Student: This site on the lineage-specific thermal regulator protein from Planctomycetaceae sets aromatic rings, prolines and glycines beside a basic run of arginines and lysine. How can a 74-residue helical minibinder satisfy both kinds of surface?

The target is: MASPNASPERLSPDLVRGSLDLMALATLAEGPAYGLAVQQRLRAASGGLVEANPGTLYPLLHRLEADGLIAADWRTEEGRRRKWYALTAAGRGKLTDRAAQWYAYAEMVRGLLEPAVGPPVLAPKPA

The starting binder is: MTEEEIEDVIDMMEDIFEQIAEEYKASGSKSPKAELYYFRKMKASAEDFKKLDKEVYEILLSLAEKVLEKYLKQ

Predicted structure:
Amino acid sequence: MASPNASPERLSPDLVRGSLDLMALATLAEGPAYGLAVQQRLRAASGGLVEANPGTLYPLLHRLEADGLIAADWRTEEGRRRKWYALTAAGRGKLTDRAAQWYAYAEMVRGLLEPAVGPPVLAPKPA
Amino acid sequence: MTEEEIEDVIDMMEDIFEQIAEEYKASGSKSPKAELYYFRKMKASAEDFKKLDKEVYEILLSLAEKVLEKYLKQ
Repeated sequence: MASPNASPERLSPDLVRGSLDLMALATLAEGPAYGLAVQQRLRAASGGLVEANPGTLYPLLHRLEADGLIAADWRTEEGRRRKWYALTAAGRGKLTDRAAQWYAYAEMVRGLLEPAVGPPVLAPKPA
Repeated sequence: MTEEEIEDVIDMMEDIFEQIAEEYKASGSKSPKAELYYFRKMKASAEDFKKLDKEVYEILLSLAEKVLEKYLKQ
């Protein structure tokens, strides 16, 4: 089975879906942002590999707010009303916990994959 | 979807449509073909809402038309 992702334009939706809430929290650690700005931060941080469509991003932000991990307020800037999001203290704690879990998971998966398919292709560097 | 959820979606989508309208203005094109292309980009950005809530999707299409007209017809 071959998965030649030498230069992927986007990651598979299934791969992204499992981590999208963690990624959204991470972009908000940078500072408050409205929805389009969150989307832009995700795209920029991933080099374009992650694109969170509004139909995915809106329910995600709504759920994070409902869970108390982000807080929102409406702000008017230059006559334009926007909903701004920011991490709560609970959100910062969740980000730290979820990041640690994600790193442990990634290391476990890597340990299973390397004996089966060899070392990662994306890291032929030190080249 | 509740009224509050609809307001949140409209808020996010207006920004996205405005970004697309600015891309259109920056393109320098003024043809009906270019206008249709950018409207289709707006429509595509809202596509997921077609399955989530058809009434919201139609509201978003109306919003896209208004944003396009406002930014491109001066």

Tutor: Compare each binder mutant with the running best, initially that starting design. The structures and changes in binding are all computed, and none is measured.

Student: In what direction, if any, would Glu7 to Arg with Asp48 to Val move binding?

Tutor: Sharply downward, by prediction. Arg7, in helix 1, settles against the target's Trp74, and Val48, in helix 2, still meets its Gly55. However, binder Met12 loses the target's Gly35 and Pro54, and binder Phe49 loses Gly55, suggesting a loosened nonpolar core.

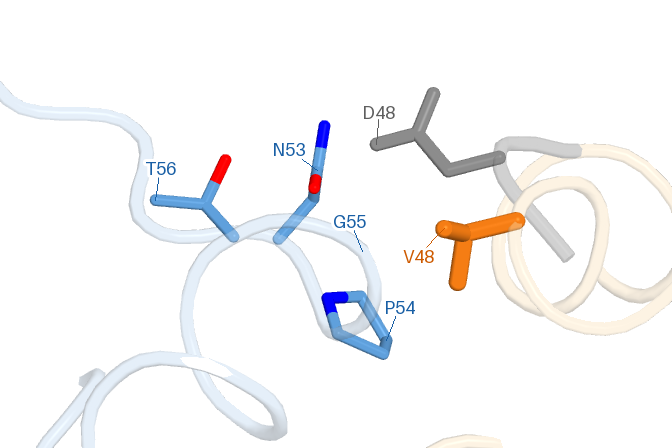
Asp48 to Val is shown near the target's Asn53, Pro54, Gly55 and Thr56, with the old side chain gray, the new one orange and target residues blue. These views use one predicted model apiece and draw its polar contacts as dashes; the text counts only contacts that most of the models share.

Student: Will Glu5 to Asp with Asp48 to Arg let the binder engage more strongly?

Tutor: No, far less strongly in the model, which cannot place the binder reliably. Glu5, in helix 1, hydrogen-bonds to the target's His62 and touches its Tyr58. Aspartate may be too short for that, or arginine too bulky beside the target's Gly55.

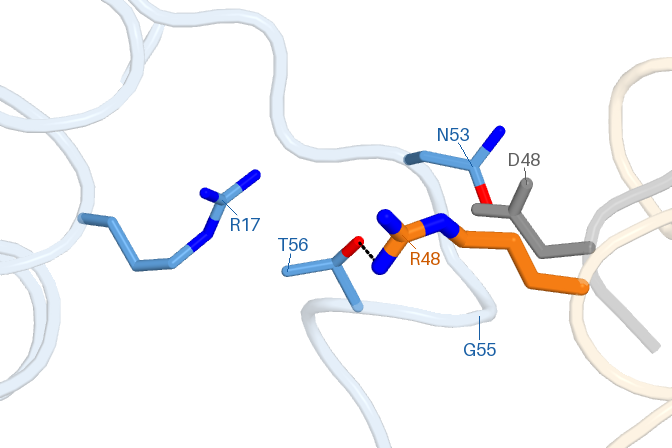
Asp48 to Arg is shown with the target's Arg17, Asn53, Gly55 and Thr56.

Student: Would it bind better or worse after Ser45 to Asp with Leu72 to Ile?

Tutor: Better, the prediction says, so this becomes the running best. In helix 2, Asp45 rests against the target's Pro54, which serine only grazed, although binder Asp8 loses the target's Tyr58. Position 72, in helix 3, makes no lasting target contact either way. Closer packing at 45 may help, but neither mutation is isolated.

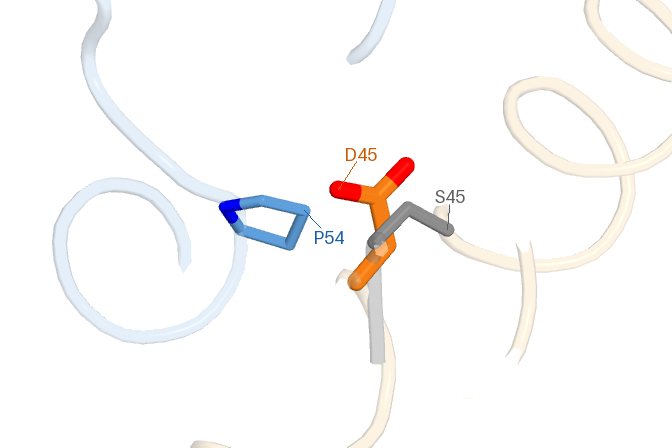
Ser45 to Asp is shown beside the target's Pro54.

Student: Is binding preserved with Glu5 to Gln and Asp8 to Glu?

Tutor: Preserved and improved, as modelled, and both are carried forward. Gln5 keeps the hydrogen bond to the target's His62 without a charge. Glu8, a turn along helix 1, retains the salt bridge to the target's Lys83, now touches its Trp74 and Tyr58, and hydrogen-bonds to that tyrosine. The extra methylene plausibly supplies the reach, though the target's like-charged Glu65 remains close.

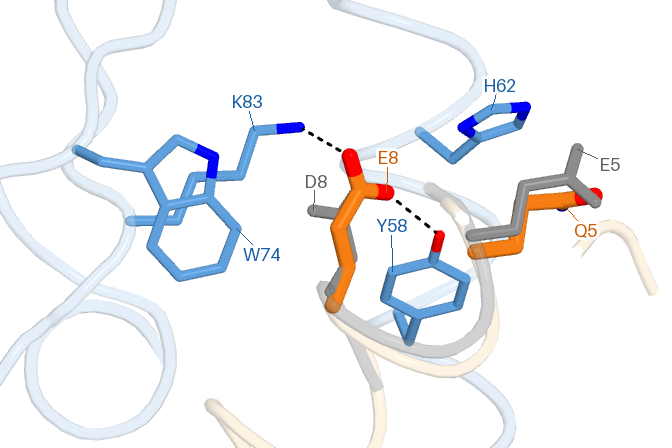
Asp8 to Glu and Glu5 to Gln are shown with the target's Tyr58, His62, Trp74 and Lys83.

Student: Does Ile16 to Gln with Leu52 to Val reduce binding?

Tutor: Yes, a reduction is predicted. Ile16, in helix 1, lies against the target's Leu36 and Pro54. Glutamine gains a hydrogen bond to the target's Gln39 but gives up Leu36, perhaps a poor trade on a greasy patch. The smaller Val52, in helix 2, has no stable target contact, and binder Glu8 loses its hydrogen bond to the target's Tyr58.

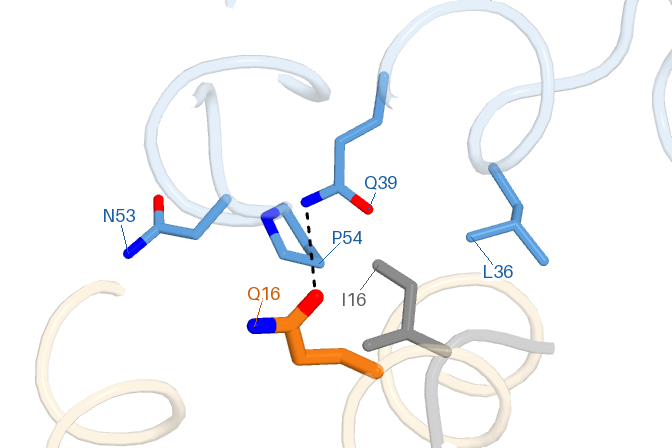
Ile16 to Gln is shown with the target's Leu36, Gln39, Asn53 and Pro54.

Student: Would Glu8 to Asp with Leu52 to Lys count as affinity maturation?

Tutor: No, it erodes predicted affinity. Asp8 still pairs with the target's Lys83 but loses Trp74 and the hydrogen bond to Tyr58. Lys52, like leucine, only brushes the target's Gly55 and Pro59. This supports the idea that length matters at 8 as well as charge.

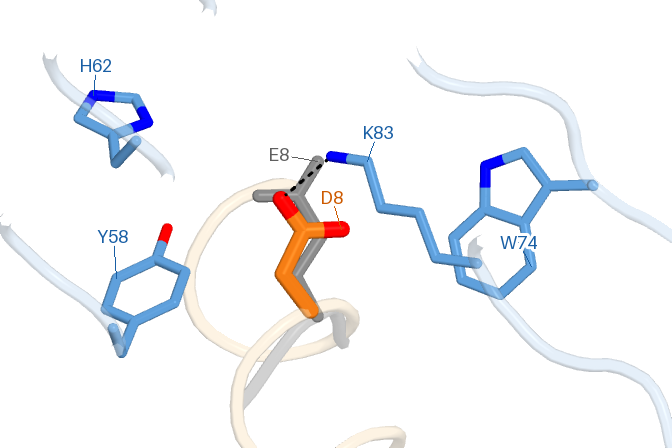
Glu8 to Asp is shown with the target's Tyr58, His62, Trp74 and Lys83.

Student: Which way would Met1 to Arg with Glu18 to Thr move binding?

Tutor: Downward, in the model. Met1, on the terminal loop, leans on the target's Tyr58, whereas arginine finds no lasting partner. Thr18, in helix 1, loses a marginal contact with the target's Arg80. Binder Phe49 also leaves Tyr58, so poorer coverage of that ring may be the cost.

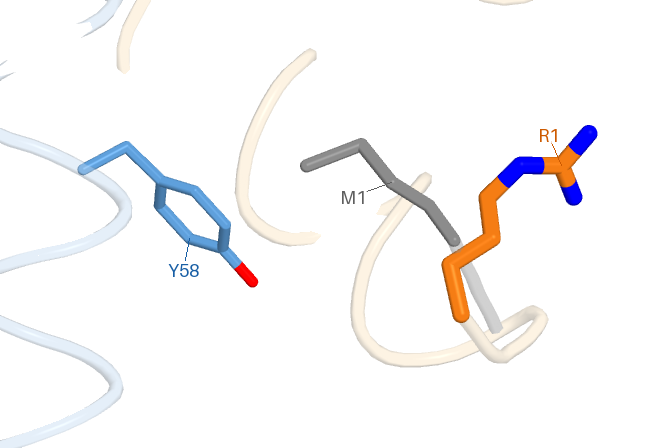
Met1 to Arg is shown near the target's Tyr58.

Student: Will Gln5 to Tyr with Phe49 to Met strengthen engagement?

Tutor: No, weaker binding is expected. Tyr5 contacts the target's Tyr58 but abandons His62 and its hydrogen bond. Phe49, in helix 2, spans the target's Pro54, Gly55 and Tyr58, while methionine keeps only Pro54. A broad, flat ring probably covers this surface better than a flexible chain.

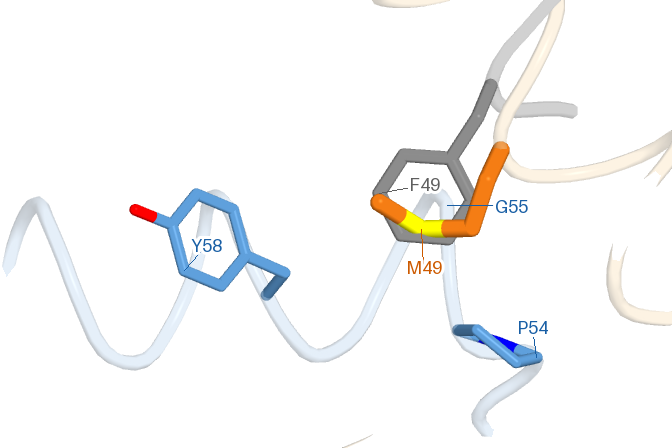
Phe49 to Met is shown with the target's Pro54, Gly55 and Tyr58.

Student: Is binding better or worse after Glu8 to His with Asp15 to Glu?

Tutor: Much worse, by prediction. His8 touches the target's Tyr58, Trp74, Lys83 and Tyr85, but without the salt bridge or hydrogen bond. Asp15, in helix 1, bridges the target's Arg80 and Arg82; glutamate bridges only Arg82 and loses the target's Tyr34. Extra ring contact apparently cannot replace well-placed charges.

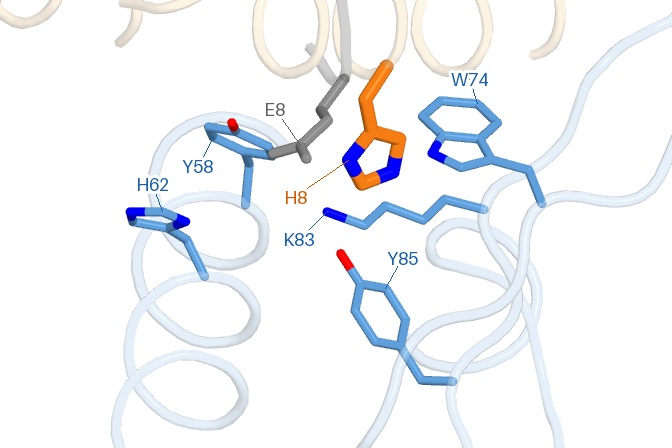
Glu8 to His is shown with the target's Tyr58, His62, Trp74, Lys83 and Tyr85.

Student: Does binding survive Asp15 to Val with Glu18 to Gln?

Tutor: No, predicted binding falls steeply, and no dependable bound arrangement emerges. Both mutations remove negative charge near the target's Arg80. Since Glu18 hardly reaches it, and valine cannot form either of Asp15's salt bridges, position 15 is the likelier cause.

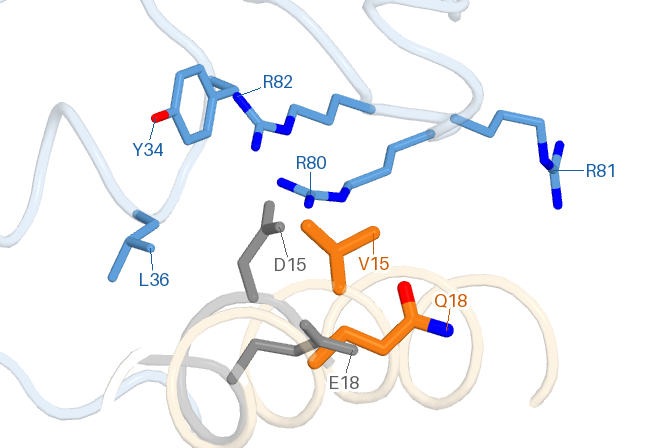
Asp15 to Val and Glu18 to Gln are shown with the target's Tyr34, Leu36, Arg80, Arg81 and Arg82.

Student: Does Glu18 to Tyr with Leu52 to Arg weaken binding?

Tutor: Yes, in the model it does. Tyr18 lies against the target's Arg80, and Arg52 hydrogen-bonds to the backbone of its Gly55, while binder Met1 loses the target's Tyr58. These contacts don't readily explain the decline.

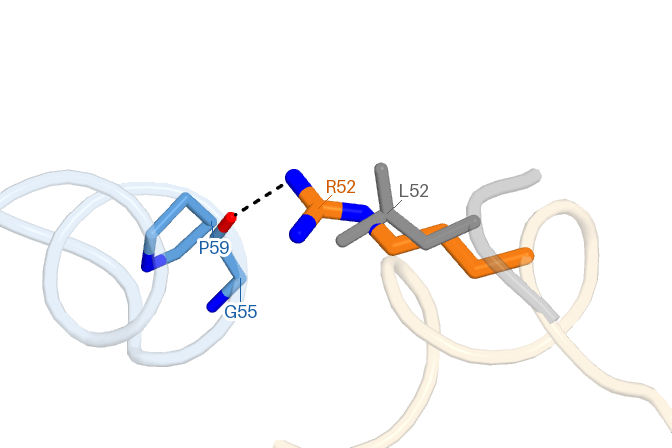
Leu52 to Arg is shown with the target's Gly55 and Pro59.

Student: Would Val9 to Phe with Phe49 to Gln mature affinity?

Tutor: No, predicted affinity drops heavily, and the binder's placement becomes uncertain. Val9, in helix 1, and Phe49 both touch the target's Tyr58. A ring at 9 might crowd it, while glutamine at 49 replaces a broad nonpolar face with a polar amide.

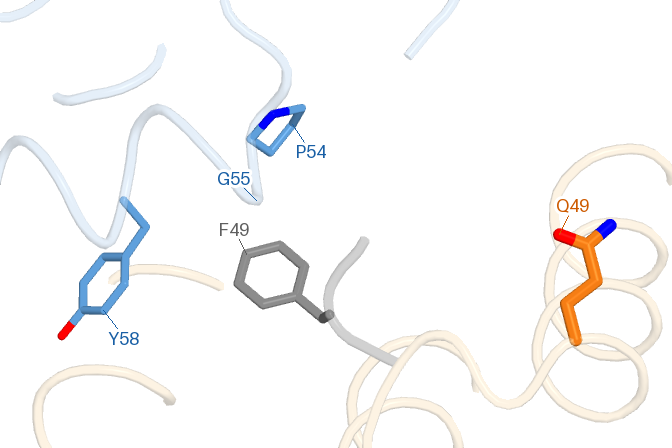
Phe49 to Gln is shown with the target's Pro54, Gly55 and Tyr58, the mutant being overlaid on the earlier design's pose.

Student: Where would Glu14 to Tyr with Asp15 to Gln take binding?

Tutor: A long way down, as computed. Tyr14, in helix 1, touches the target's Arg80 just as glutamate does. Gln15 keeps the target's Tyr34 and Arg82 but loses Leu36 and both salt bridges. Neutral side chains seem poorly matched to these arginines.

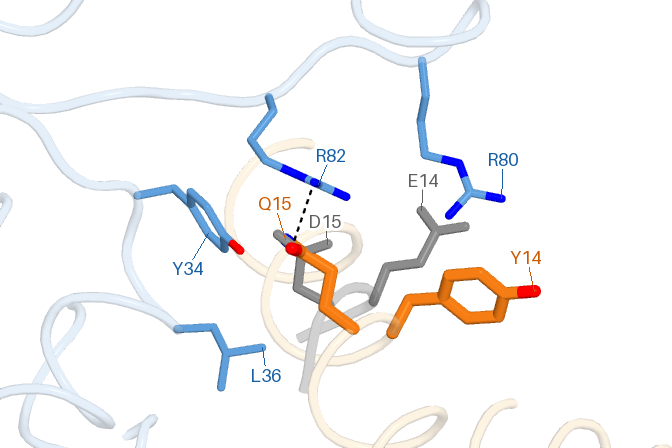
Asp15 to Gln and Glu14 to Tyr are shown with the target's Tyr34, Leu36, Arg80 and Arg82.

Student: Will Glu14 to Arg with Asp15 to Glu give a stronger hold?

Tutor: No, a much weaker one is predicted. Arg14 scarcely meets the target's Arg80, which may repel it. Glu15 again bridges only the target's Arg82, and a new salt bridge from binder Asp11 to the target's Arg81 brings no rescue. Aspartate's shorter reach may be what lets 15 serve both arginines.

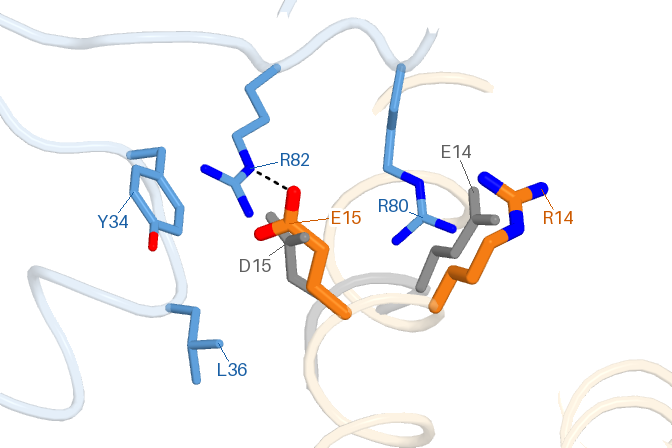
Asp15 to Glu and Glu14 to Arg are shown with the target's Tyr34, Leu36, Arg80 and Arg82.

Student: Would it bind better or worse after Asp11 to Ala with Leu52 to Met?

Tutor: Better, by prediction, making this the running best. Ala11, in helix 1, keeps the target's Trp74 but gives up Arg82 and a hydrogen bond to the Lys83 backbone. Met52 settles onto the target's Gly55 and Pro59, which leucine only skimmed. Its unbranched, nonpolar chain may fit better, or alanine may avoid the cost of burying a charge; the pair leaves that open.

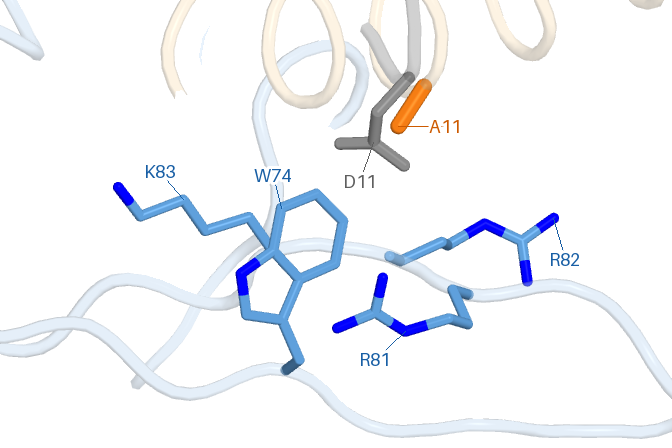
Asp11 to Ala is shown with the target's Trp74, Arg81, Arg82 and Lys83.

Student: Is binding maintained with Gln5 to His and Met13 to Ile?

Tutor: No, it is greatly reduced in the model. His5 touches the target's His62 without hydrogen-bonding, and Ile13, in helix 1, keeps methionine's contact with the target's Pro54. Binder Gln19 also loses its hydrogen bond to the target's Gln40. The missing bonds may contribute, though they hardly explain so large a fall.

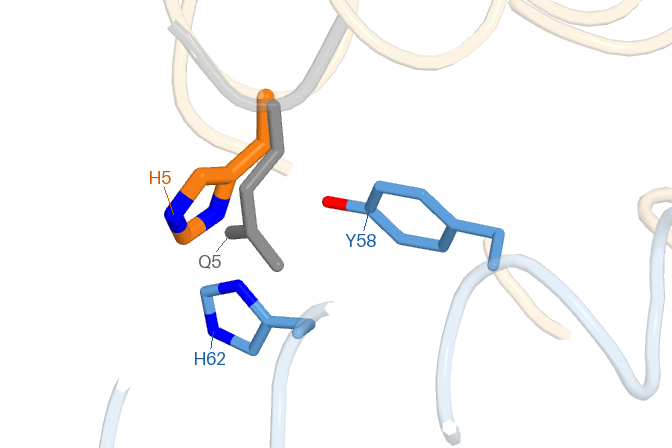
Gln5 to His is shown with the target's Tyr58 and His62.

Student: Does Asp45 to Pro with Phe49 to Leu reduce binding?

Tutor: Yes, a large reduction is predicted. Pro45 still meets the target's Pro54, but proline can distort a helix. Leu49 keeps the target's Pro54 and Gly55 yet misses Tyr58. Binder Met12, Ile16 and Gln19 each lose a contact too, suggesting the disturbance spreads to helix 1.

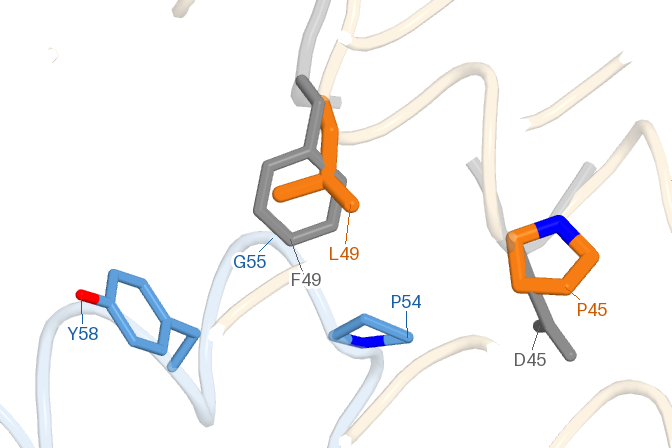
Phe49 to Leu and Asp45 to Pro are shown with the target's Pro54, Gly55 and Tyr58.

Student: Which design comes out best overall?

Tutor: The one combining Glu5 to Gln, Asp8 to Glu, Asp11 to Ala, Ser45 to Asp, Leu52 to Met and Leu72 to Ile. It is predicted to bind far better than the start, with a confidently modelled interface.

Its sequence is: MTEEQIEEVIAMMEDIFEQIAEEYKASGSKSPKAELYYFRKMKADAEDFKKMDKEVYEILLSLAEKVLEKYIKQ

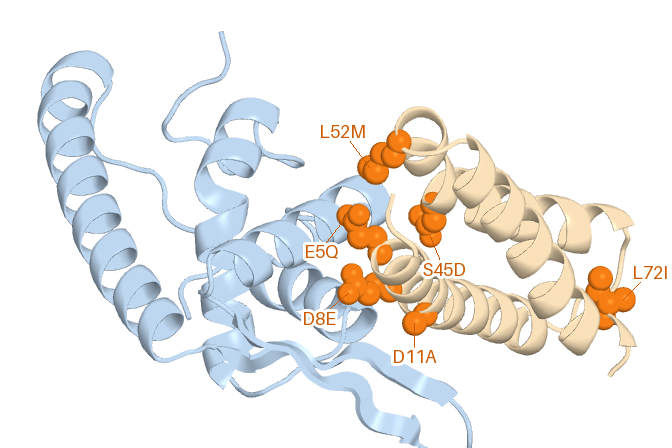
The final complex is shown with the target pale blue, the binder pale orange and side chains that differ from the start as orange spheres.

Student: So what does this target want from a binder?

Tutor: The predictions favor a nonpolar center with precisely placed polar groups around it. Binder Val9, Met12, Met13, Ile16, Phe49 and Met52 cover the target's Leu36, Pro54, Gly55, Tyr58 and Pro59, with an aromatic ring preferred at 49. Toward the target's basic strands, they favor a long acid at binder position 8 for Lys83, a short one at 15 for Arg80 and Arg82, and glutamate at 14, while alanine suffices at 11. Binder glutamines at 5 and 19 hydrogen-bond to the target's His62 and Gln40, and aspartates at 45 and 48 rest on its Pro54 and Gly55.

Because mutations come in pairs, individual preferences remain inferences. Still, the predictions argue against replacing Asp15, Asp48 or Phe49, shortening or neutralizing Glu8, making 16 polar, and putting rings at 5, positive charges at 14 or 52, or proline at 45.